Engineer: The target is menaquinone-dependent protoporphyrinogen oxidase from Nocardioides: MTVLVAYGSRYGATRAIAERLGETLRAAGLDADVREATARLDARPYDAFVVGSAAYRGSWLRGPVEFVRRHADLLAERPVWLFSSGPLGHARRDDRGRDLLELTRPAEFVELRDTLAPQDLRVFYGALEPGRLRPLDRLIRRLPSGRRWLPAGDFRDWEEIDAWARGIADRLQGTADRSQGA

The starting minibinder is: SNDPGDTEEERRDRLHDRMMARLASLLYEAVAIFRASGGNPSPRDRRRIRRLDREASALFDLIMRLFGPF

Predicted structure:
Amino acid sequence: MTVLVAYGSRYGATRAIAERLGETLRAAGLDADVREATARLDARPYDAFVVGSAAYRGSWLRGPVEFVRRHADLLAERPVWLFSSGPLGHARRDDRGRDLLELTRPAEFVELRDTLAPQDLRVFYGALEPGRLRPLDRLIRRLPSGRRWLPAGDFRDWEEIDAWARGIADRLQGTADRSQGA
Amino acid sequence: SNDPGDTEEERRDRLHDRMMARLASLLYEAVAIFRASGGNPSPRDRRRIRRLDREASALFDLIMRLFGPF
Repeated sequence: MTVLVAYGSRYGATRAIAERLGETLRAAGLDADVREATARLDARPYDAFVVGSAAYRGSWLRGPVEFVRRHADLLAERPVWLFSSGPLGHARRDDRGRDLLELTRPAEFVELRDTLAPQDLRVFYGALEPGRLRPLDRLIRRLPSGRRWLPAGDFRDWEEIDAWARGIADRLQGTADRSQGA
Repeated sequence: SNDPGDTEEERRDRLHDRMMARLASLLYEAVAIFRASGGNPSPRDRRRIRRLDREASALFDLIMRLFGPF
């Protein structure tokens, strides 16, 4: 069983999630490749897929979108999991009490649920490391509301990410047994 | 529509880009005034910097309301 973990990342936080997912899948005994998602990435060598992206302005990055659209027919026939990295900070809810994980679901999840029939869709908290801030980001954070909207830190729940990857491995290994028995 | 290449998404992206460019302009102007003073701005220059910072803060809040959260 060969699994592709394909990701899009701007600041590295989503790359690190994808790498951790791949490490956990390998620890579970699966052959996992972790690759940046592009339109040219070949999906054919893989039996299962984990595809994710940082969300920017409510949308995935272009690379992952182009990858899933180019390979939609193949992906629809194989097991697929989707993830997005979204909210920053420690708050679970916004100022109006709304769940930040729900608010940060990318628009692509609506389309891709129908076209790929993924096994699961998940949003994880992200990270914004001080050392990876662009000059403009540093200036923005000096504004009165800047740190509130662009909090710096690592807000990822690594236990949640690992548990999700173990669940993926269990499904792929359990599905193989049931497919043999069906 | 007589503009099929100009979708609502494309118009939103251009608006976002224009607002971010204006934000950057305000912030970099404040930095330029500070640097021109050798890090010791006059009272007049300090007032100019504060005005630019207030305008930038208001614009940033508007950007977040229109295109955020994060």

How does it sit?

Analyst: Structures and binding effects here are computed, not measured. Binder helix 1 lays Leu23, Ala24, Leu27, Tyr28 and Val31 against a hydrophobic patch formed by target Leu136, Leu139, Ile140 and Leu143. Helix 2 extends the contact toward target Trp149 through Phe60 and Met64. Binder Asp13, His16 and Phe67 meet target Arg57.

Engineer: Take His16Ala+Phe67Tyr, in helices 1 and 2. Both original rings rest on target Arg57. Is predicted binding stronger or weaker?

Analyst: Much weaker. No reliable pose emerges. Changing two neighbors of that arginine together may unsettle it, but neither mutation can be blamed alone.

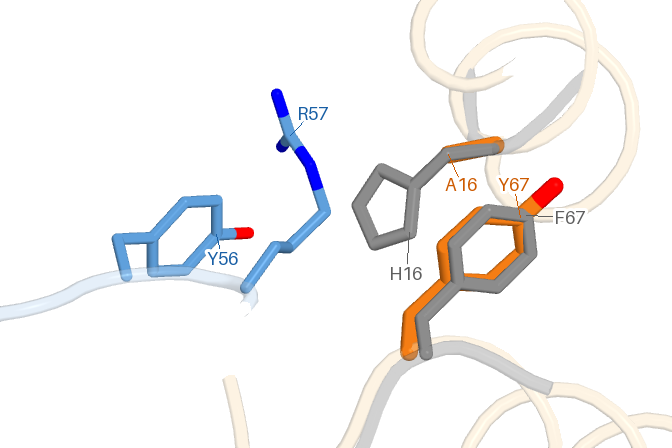
His16Ala+Phe67Tyr overlaid on the earlier pose near target Tyr56 and Arg57, with old side chains gray, new ones orange and target residues blue. In every panel, a dashed line is a polar contact in that particular model; the text goes by what most predictions agree on, which may be fewer bonds.

Engineer: Helix 2's Ala56 touches target Leu143. Is Ala56Ser+Phe67Tyr tolerated without loss of affinity?

Analyst: No, predicted affinity drops sharply, and the placement is uncertain. A hydroxyl may suit that leucine poorly, though the tyrosine confounds the comparison.

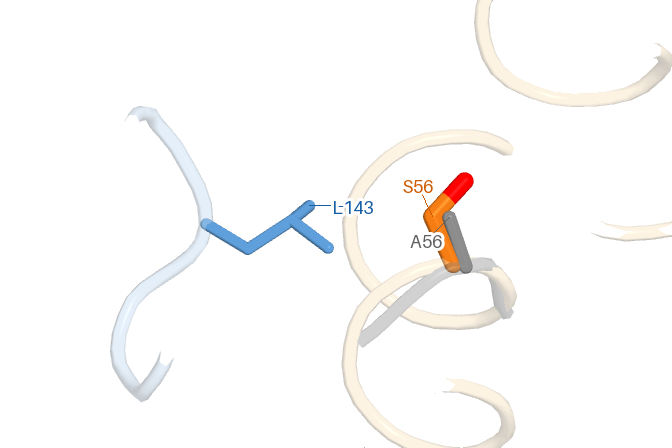
Ala56Ser overlaid on the earlier pose beside target Leu143.

Engineer: Helix 2's Asp61 hydrogen-bonds to target Ser145, and the terminal Phe70 lies against target Leu88 and Leu150. What does Asp61Ser+Phe70Met do to binding?

Analyst: Negative, strongly so in the prediction. With no dependable pose, I can only suggest that serine falls short of its partner or methionine replaces the ring poorly.

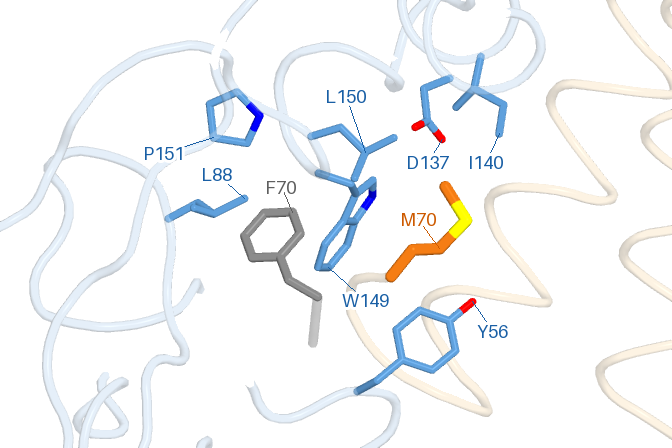
Phe70Met overlaid on the earlier pose near target Leu88, Trp149 and Leu150.

Engineer: Helix 1's Leu27 nestles among target Leu139, Ile140 and Leu143. Does Leu27Glu+Phe70Met make the binder stickier?

Analyst: No, it is predicted to be far less sticky, without a convincing pose. Burying a charge among leucines is probably costly, although Phe70Met could contribute.

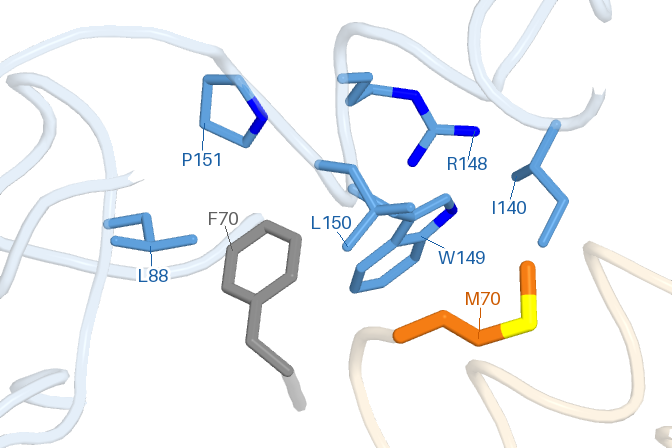
Phe70Met overlaid on the earlier pose near target Leu88, Ile140 and Leu150.

Engineer: Helix 2's Asp53 only grazes target Leu143, while Phe67 still rests on target Arg57. With Asp53Glu+Phe67Tyr, is the complex more or less stable?

Analyst: More stable, as modelled, and this becomes the baseline. Binder Glu53 and Ser57 now both pack against Leu143. Tyr67 has no consistent contact, and binder Asp13 loses its salt bridge to Arg57. Glutamate's extra reach may help, and the tyrosine is evidently acceptable in this pairing.

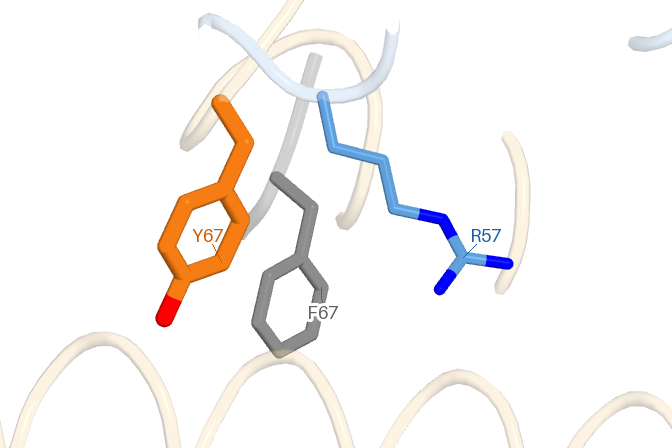
Phe67Tyr beside target Arg57.

Engineer: Helix 2's Ser57 also hydrogen-bonds to the side chain and backbone of target Ser145. Phe70 now touches target Gly86, Pro87 and Leu88. Tell me whether Ser57Leu+Phe70Pro affects binding.

Analyst: It seems to: predicted binding weakens greatly, leaving no trustworthy pose. Leucine lacks serine's hydrogen-bonding hydroxyl, and proline removes a broad aromatic surface. Either could matter.

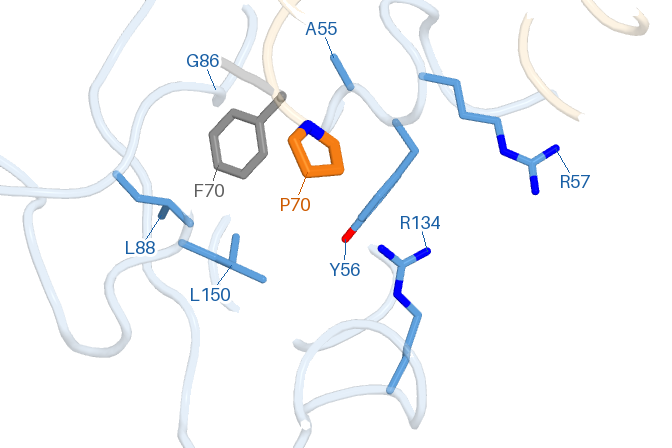
Phe70Pro near target Gly86, Leu88 and Leu150.

Engineer: In helix 1, Glu9 has no regular partner and His16 leans on target Arg57. Stronger or weaker with Glu9Lys+His16Ala?

Analyst: Stronger, by prediction, so both join the baseline. Lys9 brushes target Ser59, and Ala16 still touches Arg57. That arginine gains a salt bridge from binder Asp17 and a backbone hydrogen bond with Phe70. Alanine may leave it room, but His16Ala also appears in an earlier losing variant, so context seems important.

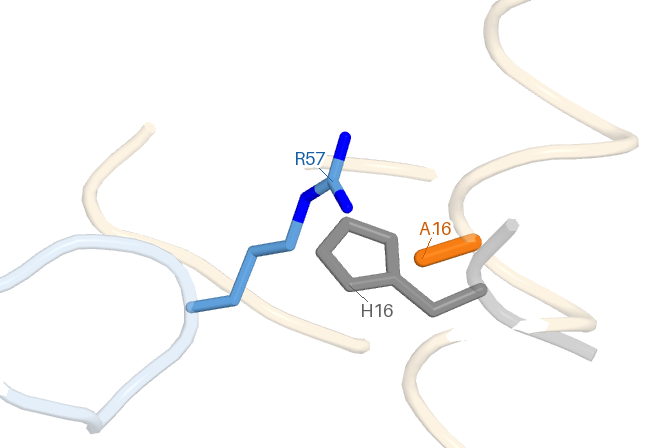
His16Ala beside target Arg57.

Engineer: Helix 1's Met20 skims target Arg57, Leu136 and Ile140. Gly68, in the tail loop, has no steady contact. Does affinity survive Met20Glu+Gly68Tyr?

Analyst: Yes, predicted affinity even improves, making this the baseline. Glu20 forms salt bridges with target Arg57 and Arg134 and touches Leu136, despite the like-charged Asp137 nearby. Tyr68 hydrogen-bonds to the backbone of target Gly58 and packs against Thr104 and Trp149.

The tail rearranges too: Pro69 leaves Thr104 for a backbone hydrogen bond to target Arg98, and Phe70 trades its Arg57 bond for contact with target Asp94 and Leu100. Binder Arg65 loses a salt bridge to target Asp95. Charge pairing and added aromatic packing plausibly outweigh those losses.

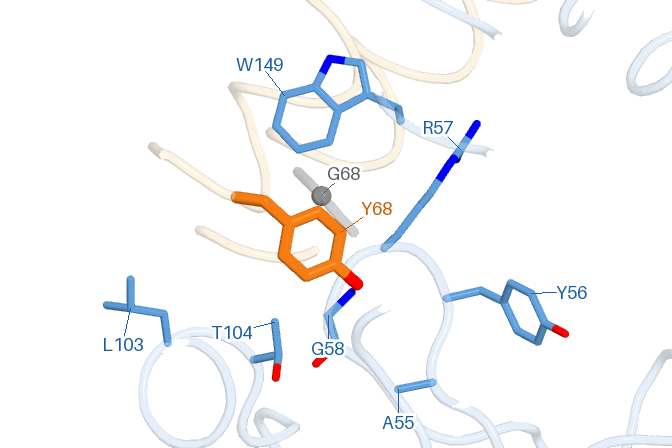
Gly68Tyr among target Gly58, Thr104 and Trp149.

Engineer: Ala24 in helix 1 faces target Leu136, and Ala56 in helix 2 faces Leu143. What is the effect of Ala24Tyr+Ala56Trp?

Analyst: Heavily negative in the prediction, with no credible pose. These snug positions probably cannot both accommodate large rings.

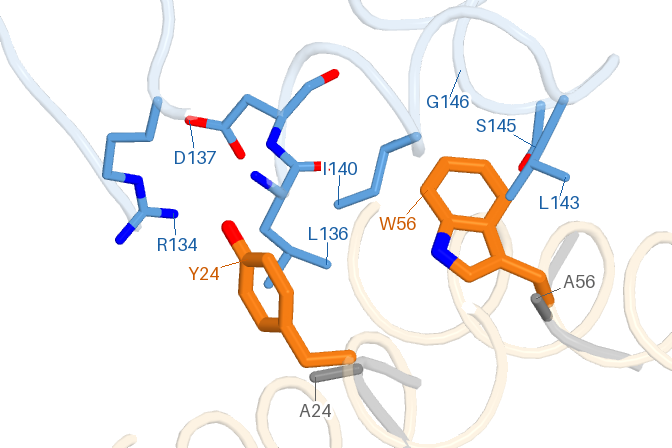
Ala24Tyr+Ala56Trp overlaid on the earlier pose near target Leu136, Ile140 and Leu143.

Engineer: In the baseline, Ala16 only brushes target Arg57, and Glu53 packs against target Leu143. Is Ala16Tyr+Glu53Gly stickier?

Analyst: No, less sticky, as computed. Binder Tyr16 and Tyr68 pack against Arg57, but Asp17 and Glu20 lose their salt bridges to it. Gly53 hardly reaches Leu143. The ring may displace useful charge pairs, while glycine gives up packing and tends to loosen helices.

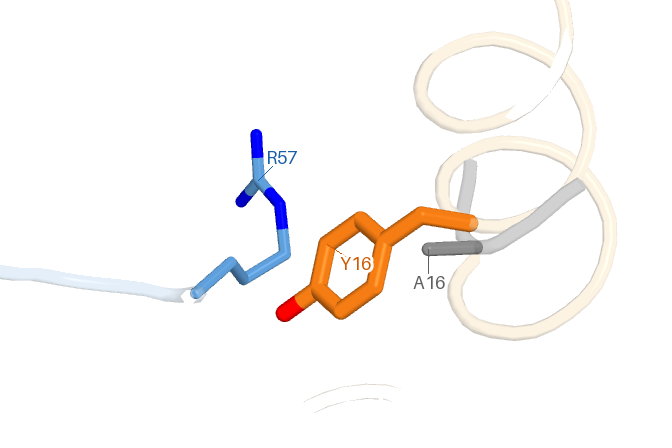
Ala16Tyr beside target Arg57.

Engineer: Helix 1's Asp13 now just grazes target Arg57. Helix 2's Phe60 sits among target Ile140, Ser145, Gly146, Trp149 and Leu150. Would Asp13Thr+Phe60Glu make the complex more or less stable?

Analyst: Far less stable, in the model, and the binder sits differently. Thr13 still grazes Arg57. Glu60 pairs with target Arg148 and touches Trp149, but loses the ring's other contacts. A salt bridge probably cannot replace filling that largely hydrophobic pocket.

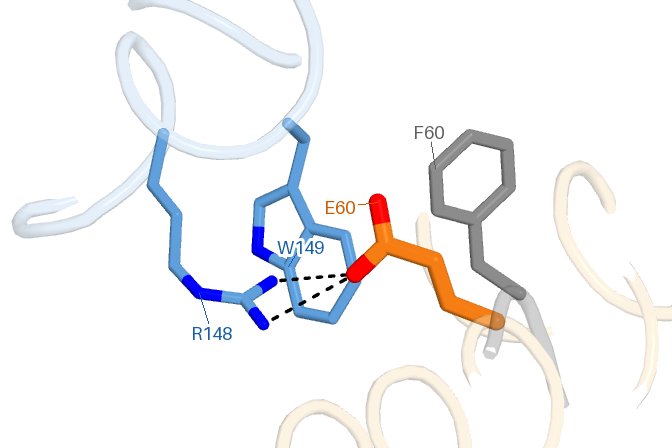
Phe60Glu near target Arg148 and Trp149, with the old binder overlaid on the new pose.

Engineer: Binder Ser57 touches target Leu143 and bonds to Ser145, while Tyr67 now rests on target Arg57. Does Ser57Asp+Tyr67Phe affect binding?

Analyst: It appears to: predicted binding weakens. Asp57 keeps the hydrogen bonds and adds contact with target Pro144, while Phe67 only skims target Arg57 and Gly58. Binder Ala16 and Tyr68 pack against Arg57, but Glu20 loses target Arg134 and Leu136. That distant loss may matter, though the local contacts don't explain it.

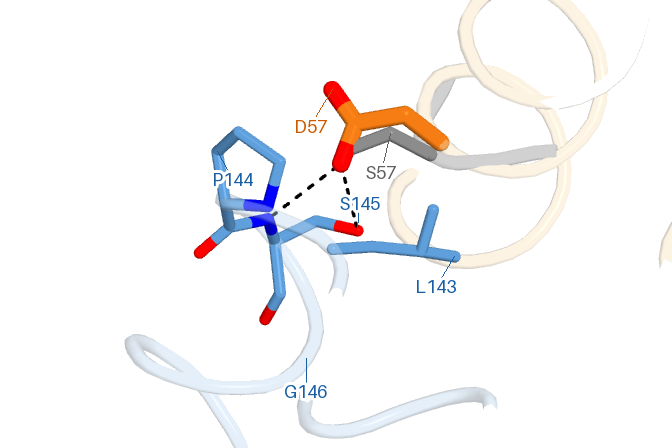
Ser57Asp beside target Leu143, Pro144 and Ser145.

Engineer: Baseline Lys9 hydrogen-bonds to target Ser59, and Asp13 lightly touches target Arg57. Is Lys9Thr+Asp13Phe stronger or weaker?

Analyst: Weaker, according to the prediction. Thr9 has no lasting contact, and Phe13 merely brushes target Arg57, Ser59 and Ala107. Glu20 packs against Arg57 but again loses Arg134 and Leu136. The ring seemingly adds too little to compensate.

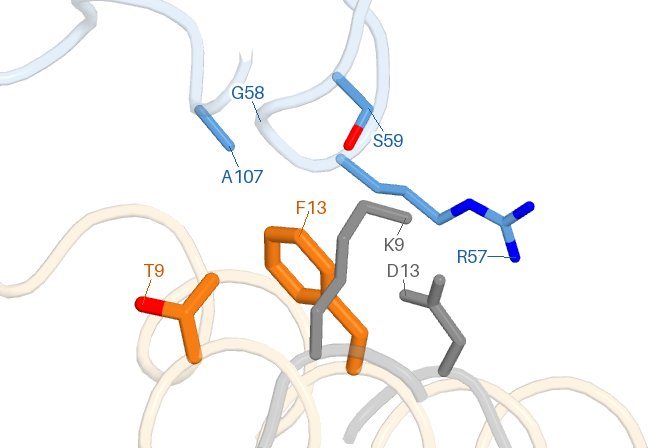
Lys9Thr+Asp13Phe near target Arg57, Ser59 and Ala107.

Engineer: Helix 1's Arg12 has no steady partner, while Tyr68 engages target Gly58, Thr104 and Trp149. Is Arg12Asp+Tyr68Gly tolerated?

Analyst: No, affinity is predicted to fall. Neither new residue holds a contact. Phe70 picks up target Gly86 and Pro87, and Glu20 loses Arg134 and Leu136. Removing the tyrosine is the likelier cause, consistent with the gain that accompanies its arrival, though it never changes alone.

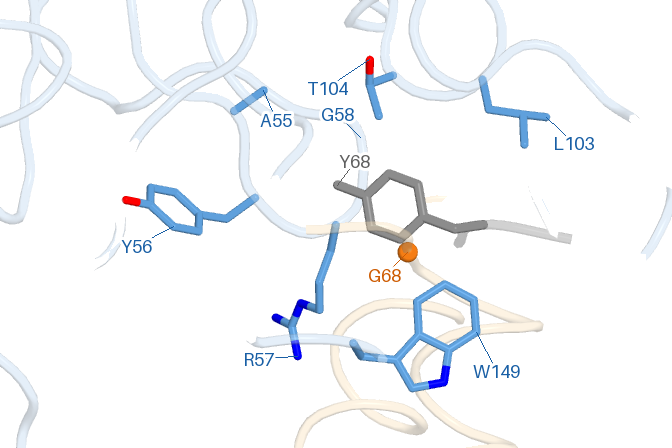
Tyr68Gly among target Gly58, Thr104 and Trp149.

Engineer: Glu53 lies against target Leu143. Asp61 now forms a salt bridge with target Arg148 and a hydrogen bond with Trp149. How does Glu53Val+Asp61Leu affect binding?

Analyst: Negatively, and by a large predicted margin. Val53 scarcely reaches Leu143, Leu61 only packs against target Ser145, and binder Ser57 loses its bond to that serine's backbone. This edge probably needs reach and polar partners more than added hydrophobicity.

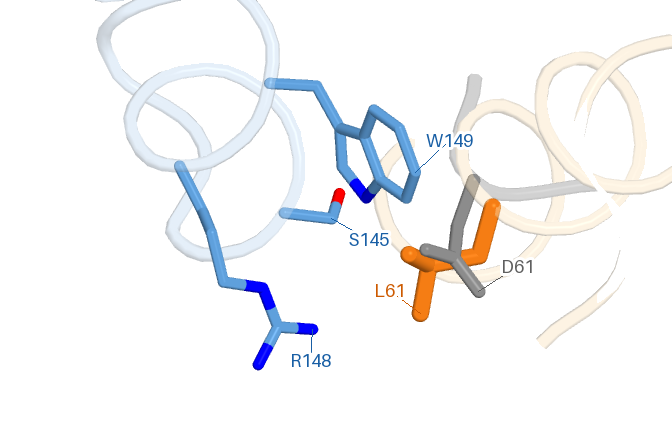
Asp61Leu near target Ser145, Arg148 and Trp149.

Engineer: Helix 1's Leu27 contacts target Leu139, Ile140 and Leu143, and Tyr28 contacts Leu139. Does Leu27Trp+Tyr28Trp make the binder stickier?

Analyst: No, it is predicted to be much less sticky, and no pose is reliable. Adjacent tryptophans may overcrowd the patch.

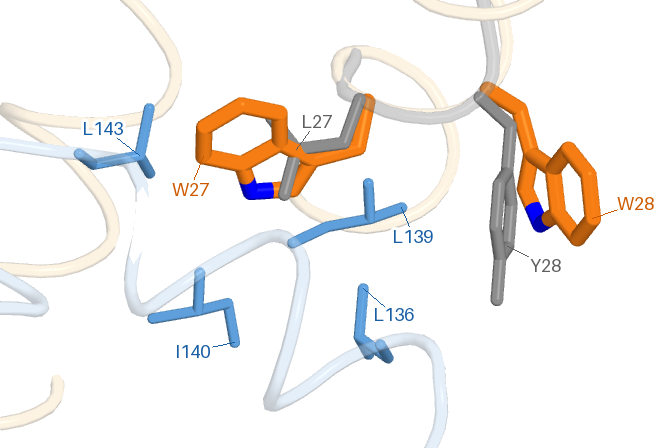
Leu27Trp+Tyr28Trp overlaid on the earlier pose near target Leu139, Ile140 and Leu143.

Engineer: Which design is best overall?

Analyst: The one carrying Glu9Lys+His16Ala+Met20Glu+Asp53Glu+Phe67Tyr+Gly68Tyr. Its modelled interface is confident, and it is predicted to bind far better than the start. Its sequence is: SNDPGDTEKERRDRLADRMEARLASLLYEAVAIFRASGGNPSPRDRRRIRRLEREASALFDLIMRLYYPF

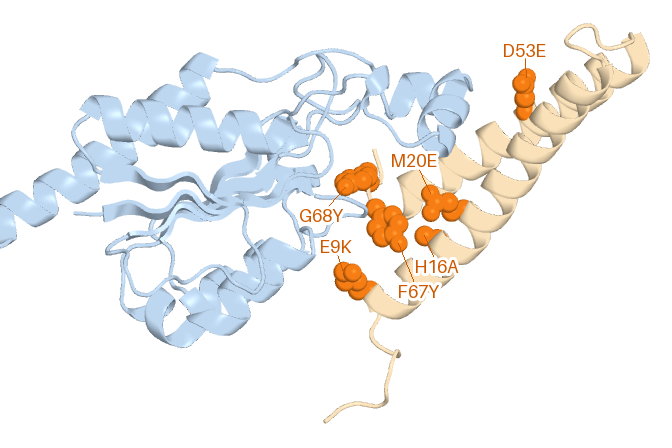
The final complex, with the target pale blue, the binder pale orange and side chains differing from the start as orange spheres.

Engineer: What does this target want from a binder?

Analyst: Mutations come in pairs, so individual preferences are inferences. The predictions favor a closely fitted hydrophobic center: binder Leu23, Leu27, Tyr28 and Val31 on the target's leucine-rich patch, small alanines at 24 and 56, and Phe60 with Met64 against target Trp149.

Around it, they favor acids at binder 17 and 20 for target Arg57, with Glu20 also reaching Arg134, and Asp61 for target Arg148. Binder Glu53 supplies reach to target Leu143, while binder Ser57 and Lys9 hydrogen-bond to target Ser145 and Ser59, respectively. A small residue at 16 and aromatics at 67, 68 and 70 complete the fit.

They argue against charges at 27 or 60, oversized rings in the center, and hydrophobic replacements for the polar side chains at 57 and 61.